# Replacements in a minibinder against Bacteroidota adenylate kinase

The starting design was a 74-residue helical minibinder, modelled against an adenylate kinase from Bacteroidota (possibly a single domain of it). Structures and binding effects here are model predictions, and experiments might show otherwise.

Target: MKILIIGASGAGTTTLGQTLAQHTSYTHLDVDNYYWKPTKPSFQEKMPLAKRNQKLTADFNCLPKVIVSGSLISWGNEWLQAFDLVVFLYLPQKTRMERLRQREIQRHGEALHTHALIRQTSQAFLEWAAQYDDPNFTGRSLAVHQQWLQKLACPVLRLKGAIELEQKVIKVMALME

Starting design: MERLKRRLIRRLGPELYEALWSLPDERAEGLAMVFAKEIARLIREGEATPEDRRAFFAEYRRIHGTYPDAGLLN

Predicted structure:
Amino acid sequence: MKILIIGASGAGTTTLGQTLAQHTSYTHLDVDNYYWKPTKPSFQEKMPLAKRNQKLTADFNCLPKVIVSGSLISWGNEWLQAFDLVVFLYLPQKTRMERLRQREIQRHGEALHTHALIRQTSQAFLEWAAQYDDPNFTGRSLAVHQQWLQKLACPVLRLKGAIELEQKVIKVMALME
Amino acid sequence: MERLKRRLIRRLGPELYEALWSLPDERAEGLAMVFAKEIARLIREGEATPEDRRAFFAEYRRIHGTYPDAGLLN
């Protein structure tokens, strides 16, 4: 079975994908791991979308039991038919933004105040992320996600609210295999 | 294109300009909104053209792959 986990930034898609793979024989592919060339330090040269899509597609096609986490909406229409199950995580804006603010503090610490580049990029990210639920936001929004989900040929499991990770795992595992 | 790059670097700094092209998609999209506002200002001031904006965001989409109808289209 091939599974996609999708949701807004801060909804916990990566954590759920990792946890499901730890409890099963599935391989977890994180879309975020395909952004950069495979070299160490941070701020790597980012691969163009077409090359990232080729690499993800090659890895995906080799895995009969795979969980993908992240947004593939802009990666091509072929992904609309690639999955047997799609899991959509929705977290209300207030809770999601609190998680994102705390994650920025944990990730960057004092640099949020003392390092101009980190401050500016973090602020821009949080302002962008706050717009997900706005029906008039034309970026990667709830409306864009819902429209994409309606085009899927496979079942969609919708998980709402701030339910515990263990409960999310139980609900998804009931549909796996 | 090079003229727009020089003006953006002057307005926003070279580090912020380079960050746009290397950040993860969601972080880049947030920063791209800042750039879109600056490009709109430059166009109003006669320092850039709508063609410059179109070319800039065509390259952005090539690298980051935002949804074609995302709010960064102009």

The binder's helix 2 rested on target Leu117 and Gln120, and the following loop lay against target Tyr35 and Trp36. Helix 3 set charged side chains among the target's aromatic and charged residues, while the end of helix 4 met target Lys46 to Arg52. Each variant was built on, and compared with, the baseline, meaning the best design up to then. Residues are the binder's unless marked as the target's.

## 1. Positions 15 and 65

The pair p.Glu15Trp and p.Gly65Thr was computed to be strongly unfavorable. Glu15 had rested on target Leu117, and the Gly65 backbone had hydrogen-bonded to target Ser74. The variant could not be placed reliably. Threonine restricts backbone shapes open to glycine, which may have strained the loop.

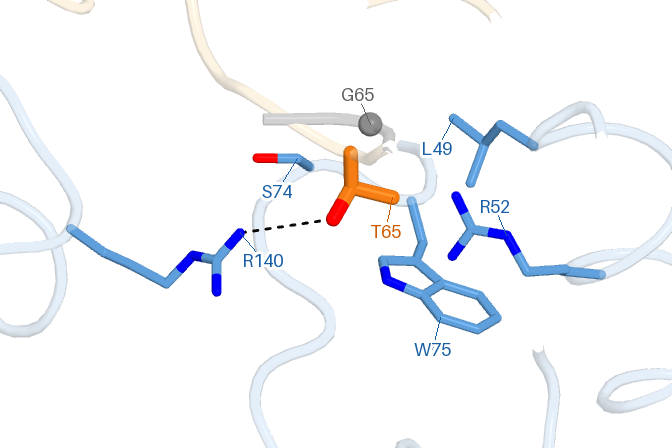
The p.Gly65Thr site with target Arg52 and Ser74, showing the old residue in gray, the new in orange and the target in blue. Dashes in these pictures mark polar contacts in a single prediction; only those that persist from model to model count as bonds in the text.

## 2. Positions 27 and 62

With p.Arg27Asp and p.Arg62Val, predicted affinity was far lower. No dependable pose emerged. Arg27 had formed a salt bridge with target Glu104, which aspartate would be expected to repel. Arg62 had bonded backbone to backbone with target Leu49, and valine, a poor helix former, might have disturbed that.

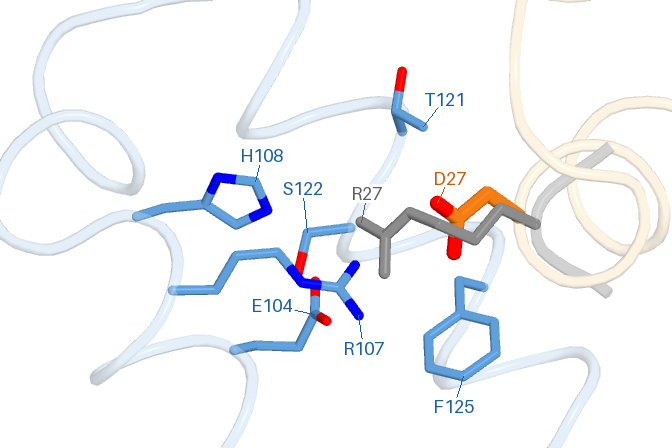
The p.Arg27Asp site with target Glu104, Arg107 and Phe125.

## 3. Positions 27 and 31

The variant carrying p.Arg27Leu and p.Leu31Phe ranked far lower. Its position on the target was uncertain. Leucine could in principle keep arginine's packing on target Phe125, but not the bridge to target Glu104. Leu31 had only grazed target Thr121 and Ala124.

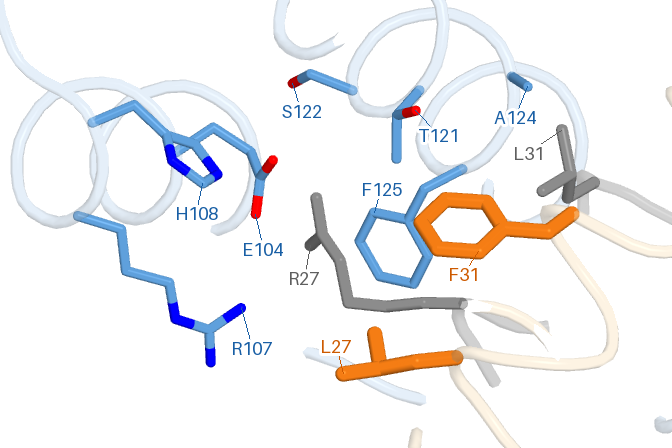
Both p.Arg27Leu and p.Leu31Phe, with target Glu104, Ala124 and Phe125.

## 4. Positions 16 and 23

Combining p.Leu16Tyr with p.Leu23Tyr gave a design far inferior by the score. The leucines had lain against target Gln120 and Thr121, respectively. Two bulky rings may not have fitted along that helix, though no trustworthy pose was available to show it.

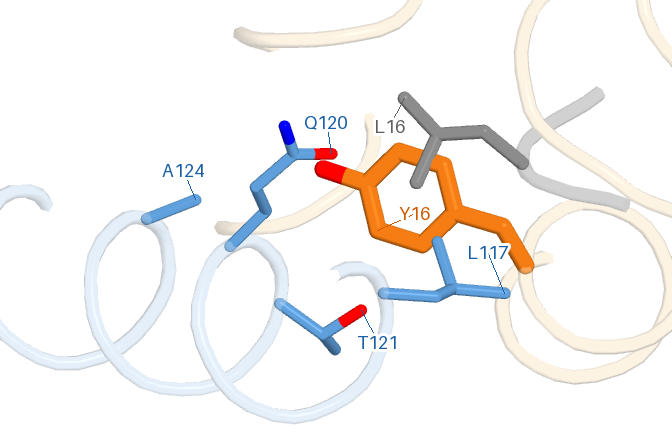
The p.Leu16Tyr site with target Leu117, Gln120 and Thr121.

## 5. Positions 26 and 69

Predicted affinity was lower with p.Glu26Gln and p.Asp69Met. Gln26 kept the hydrogen bond to target Ser9 and the packing on target Trp128, but lost target Phe125. Met69 only brushed target Thr138 and Gly139. Removing two negative charges near target Arg140 may have weakened the attraction.

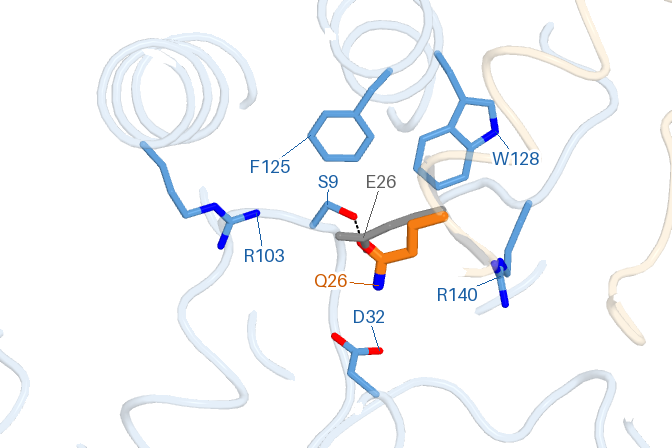
The p.Glu26Gln site with target Ser9, Phe125 and Trp128.

## 6. Positions 24 and 65

Together, p.Pro24Phe and p.Gly65Asp were computed to be highly unfavorable. Pro24 had nestled against target Tyr35 and Trp36, and Gly65 had bonded to target Ser74. The binding mode became unclear, perhaps because proline and glycine both shape loops in ways other residues cannot.

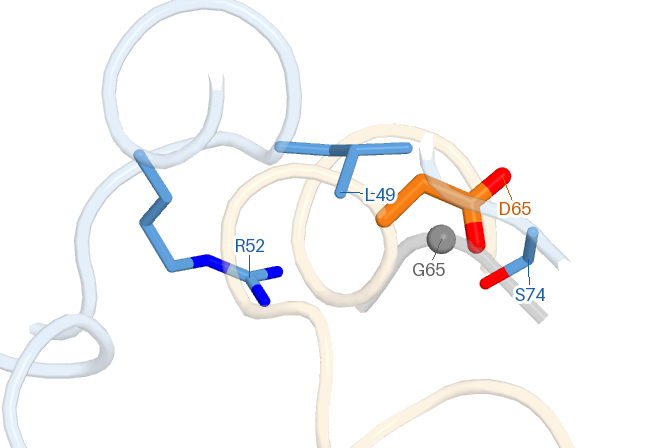
The p.Gly65Asp site with target Arg52 and Ser74, the variant overlaid on the baseline pose.

## 7. Positions 31 and 63

A variant with p.Leu31Lys and p.Ile63Phe ranked well below the baseline. It found no reliable placement. Ile63 had packed against target Lys46 and Pro48, where a rigid ring may fit poorly, while Lys31 put a charge into a hydrophobic position at the interface edge.

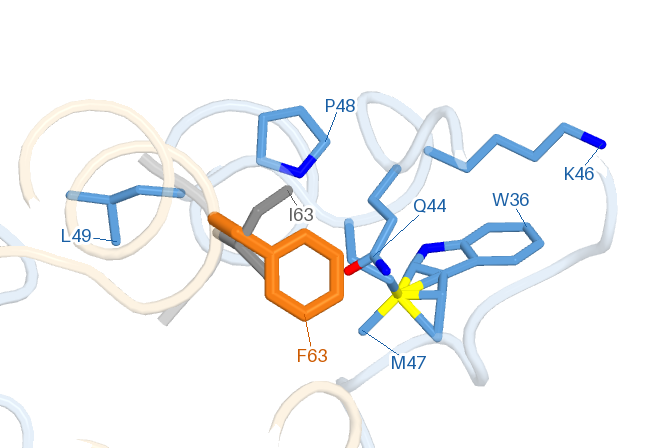
The p.Ile63Phe site with target Lys46, Pro48 and Leu49.

## 8. Positions 15 and 16

Predicted affinity was much lower for p.Glu15Tyr with p.Leu16Phe. The original residues had met target Leu117 and Gln120. As in the earlier variants with rings here, the pose was unresolved, suggesting limited room beside helix 2.

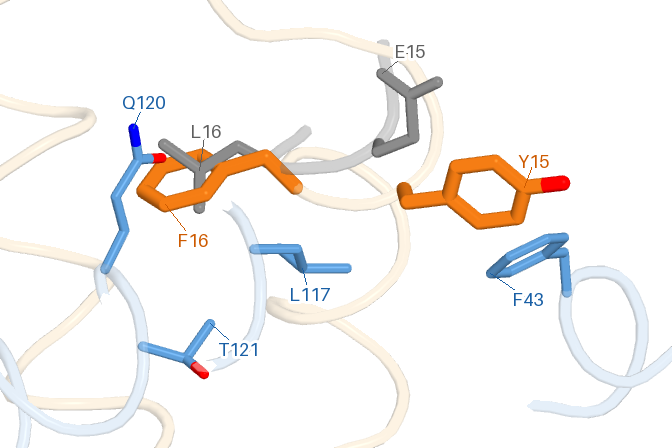
Both p.Glu15Tyr and p.Leu16Phe, with target Leu117 and Gln120.

## 9. Positions 25 and 70

The replacements p.Asp25Glu and p.Ala70Leu were markedly inferior by the score. Asp25 had hydrogen-bonded to target Tyr35 and bridged target Lys46 and Arg52, while Ala70 had skimmed target Thr138. No credible pose remained. Glutamate keeps the charge, so its extra length or the larger Leu70 may have been responsible.

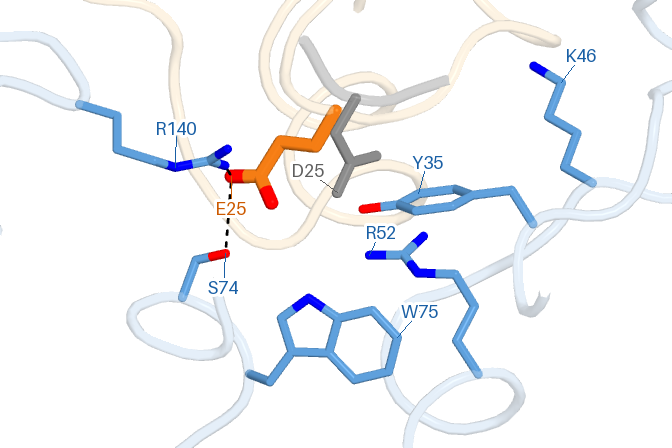
The p.Asp25Glu site with target Tyr35, Lys46 and Arg52.

## 10. Positions 63 and 67

Introducing p.Ile63Lys and p.Tyr67Arg was computed to be very unfavorable. The complex was not modelled reliably. Lysine replaced hydrophobic packing with a positive charge beside target Lys46, a plausible source of repulsion. Tyr67 had made no consistent target contact.

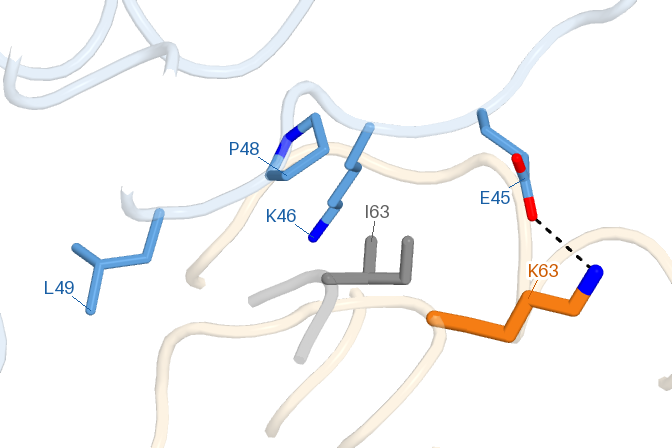
The p.Ile63Lys site with target Lys46 and Pro48.

## 11. Positions 27 and 33

With p.Arg27Gln and p.Met33Arg, the design ranked much lower. Its placement was again uncertain. Glutamine could not form the salt bridge to target Glu104, and arginine put a charge where Met33 had leaned on target Trp128 and Phe137. Either might have been costly.

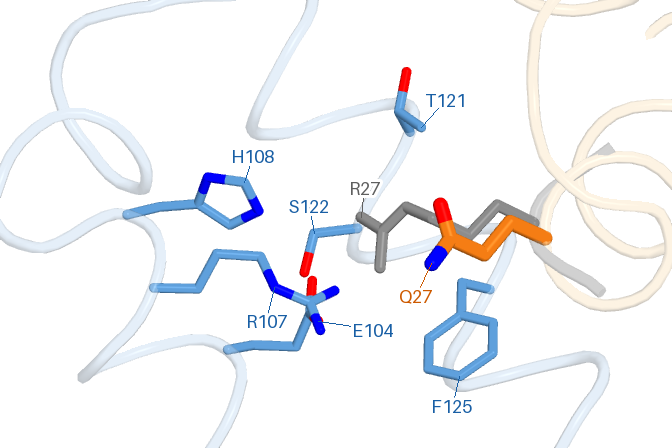
The p.Arg27Gln site with target Glu104, Arg107 and Phe125.

## 12. Positions 23 and 69

The combination of p.Leu23Gln and p.Asp69Asn was inferior by the score. Gln23 lost the backbone hydrogen bond to target Lys46 and most contact with target Thr121, while Asn69 stayed peripheral. Glu29 also lost its bridge to target Arg140. New packing by Leu16, Leu31 and Tyr67 apparently did not compensate.

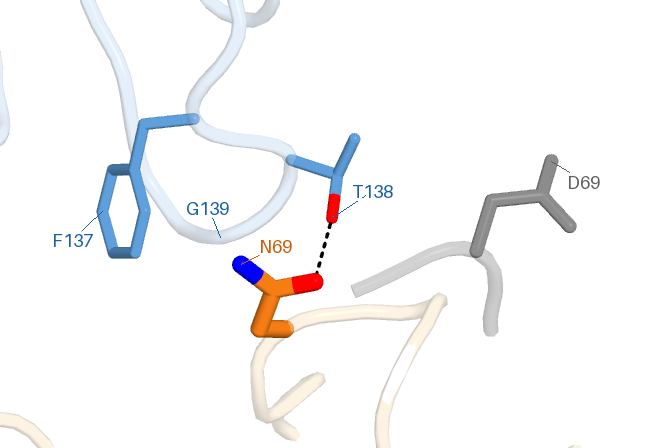
The p.Asp69Asn site with target Thr138 and Gly139, the baseline binder overlaid on the new pose.

## 13. Positions 63 and 66

Predicted affinity was higher with p.Ile63Met and p.Thr66Met, and both entered the baseline. Met63 kept isoleucine's packing on target Lys46 and Pro48 and its backbone bonds to target Leu49 and Arg52. A flexible, uncharged chain may suit this site. Met66 only grazed target Ser74, and His64 and Gly65 lost their backbone bonds to target Arg52 and Ser74, so the contacts did not explain the gain.

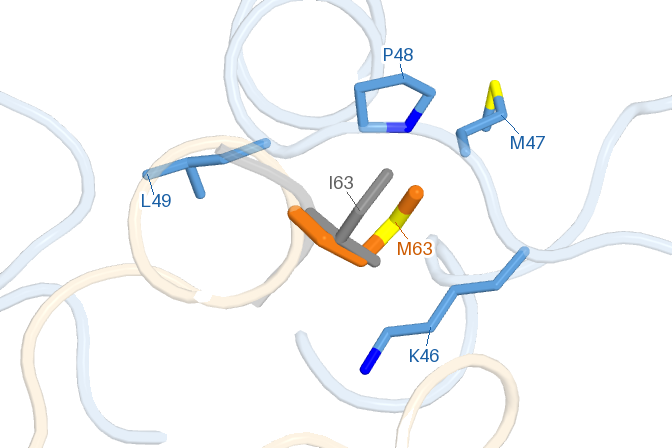
The p.Ile63Met site with target Lys46, Pro48 and Leu49.

## 14. Positions 60 and 71

Adding p.Tyr60Phe and p.Gly71Ser was computed to be favorable, and both were carried forward. Position 60 still had no consistent target contact, and Ser71 just reached target Thr138. However, Met66 now packed against target Ile73, Gly139 and Arg140, suggesting an indirect effect on the loop. Meanwhile Glu29 lost hydrogen bonds to target Trp128 and Arg140, and Met33 left target Phe137.

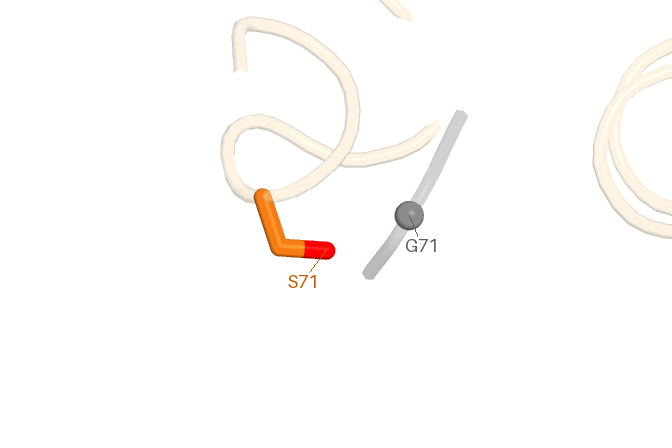
The p.Gly71Ser site, with the preceding baseline overlaid on the new pose and no target residue near enough to draw.

## 15. Positions 24 and 69

The pair p.Pro24Met and p.Asp69Glu ranked far lower. No dependable pose was found. Methionine gave up the rigid ring lying on target Tyr35 and Trp36, and the longer glutamate may have misaligned the hydrogen bond that Asp69 by then made with target Thr138.

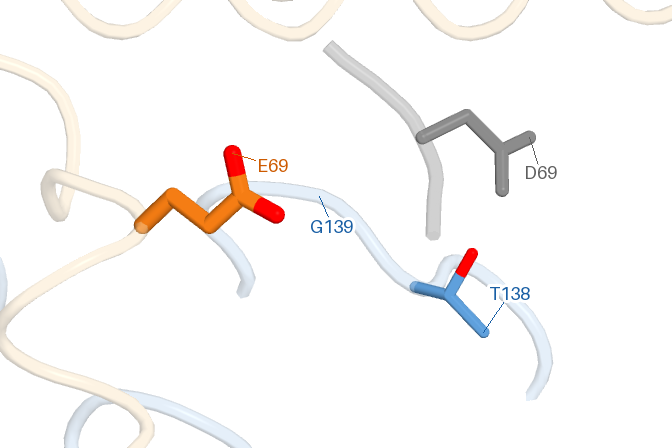
The p.Asp69Glu site with target Thr138 and Gly139, the variant overlaid on the baseline pose.

## 16. Positions 15 and 64

For p.Glu15Ala with p.His64Tyr, predicted affinity was lower. Ala15 still met target Leu117. Tyr64 packed on target Lys46 but lacked histidine's hydrogen bond, and Met66 left target Ile73. These losses may have outweighed shifts elsewhere, including Met33 packing on target Trp128.

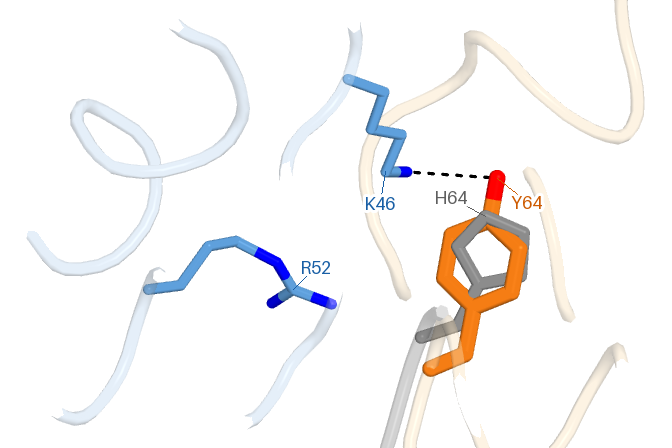
The p.His64Tyr site with target Lys46 and Arg52.

## 17. Positions 25 and 64

Pairing p.Asp25His with p.His64Leu was computed to be unfavorable. His25 hydrogen-bonded to target Asp32 but lost the salt bridges to target Lys46 and Arg52. Leu64 exchanged its Lys46 contacts for a backbone bond to Arg52, and Met63 lost its bond to target Leu49. The weakened hold on this basic patch was a likely cause.

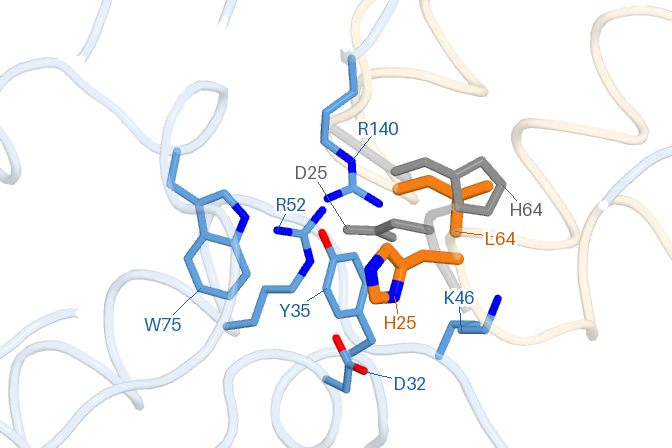
Both p.Asp25His and p.His64Leu, with target Asp32, Lys46 and Arg52.

## 18. Positions 25 and 31

The variant with p.Asp25Ala and p.Leu31Pro was far inferior by the score. It had no reliable placement. Alanine removed the charge facing target Lys46 and Arg52, and proline may have bent helix 3.

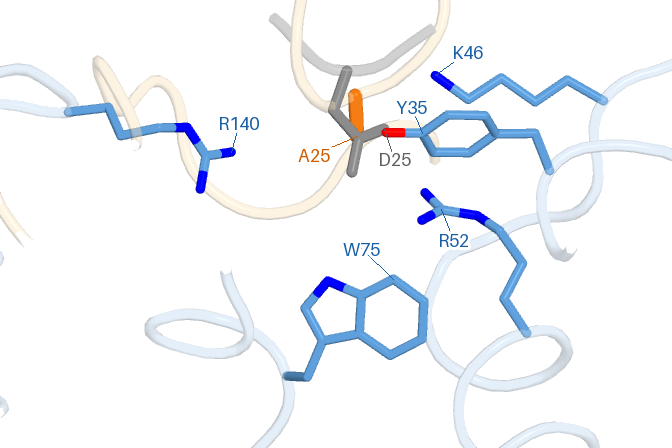
The p.Asp25Ala site with target Tyr35, Lys46 and Arg52, the variant overlaid on the baseline pose.

## The best design

Variant 14 was best overall, carrying p.Tyr60Phe, p.Ile63Met, p.Thr66Met and p.Gly71Ser. It ranked far higher than the start, with a confidently predicted interface.

Final design: MERLKRRLIRRLGPELYEALWSLPDERAEGLAMVFAKEIARLIREGEATPEDRRAFFAEFRRMHGMYPDASLLN

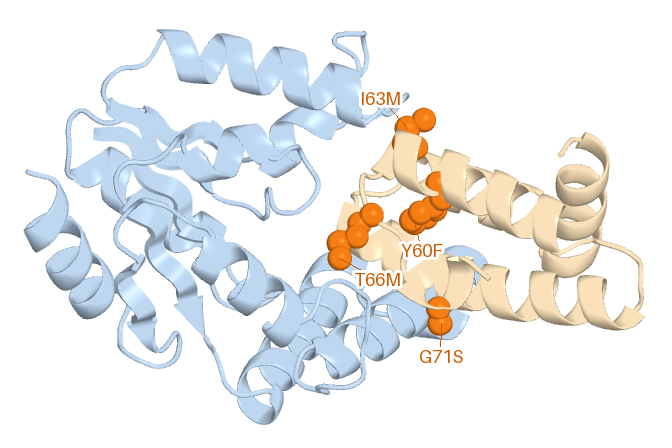
The final complex, with the target pale blue, the binder pale orange and side chains differing from the start as orange spheres.

## What the predictions favored

Replacements came in pairs, so each preference is an inference. The predictions favored complementary charges: Asp25 facing target Lys46 and Arg52, Arg27 facing target Glu104, and Glu29 facing target Arg140. They also favored keeping the hydrogen bonds from Glu26 to target Ser9, His64 to target Lys46, and Asp69 to target Thr138.

For packing, they favored leucines at 16 and 23, Pro24 against target Tyr35 and Trp36, and flexible methionines at 63 and 66, against target Pro48 and Ile73 respectively. The end of helix 4 held target Leu49 through backbone bonds.

They disfavored variants with large aromatic rings at 15, 16, 23, 24 or 63, a positive charge at 33 or 63, or any tested replacement of Asp25, Arg27, Leu31 or Gly65.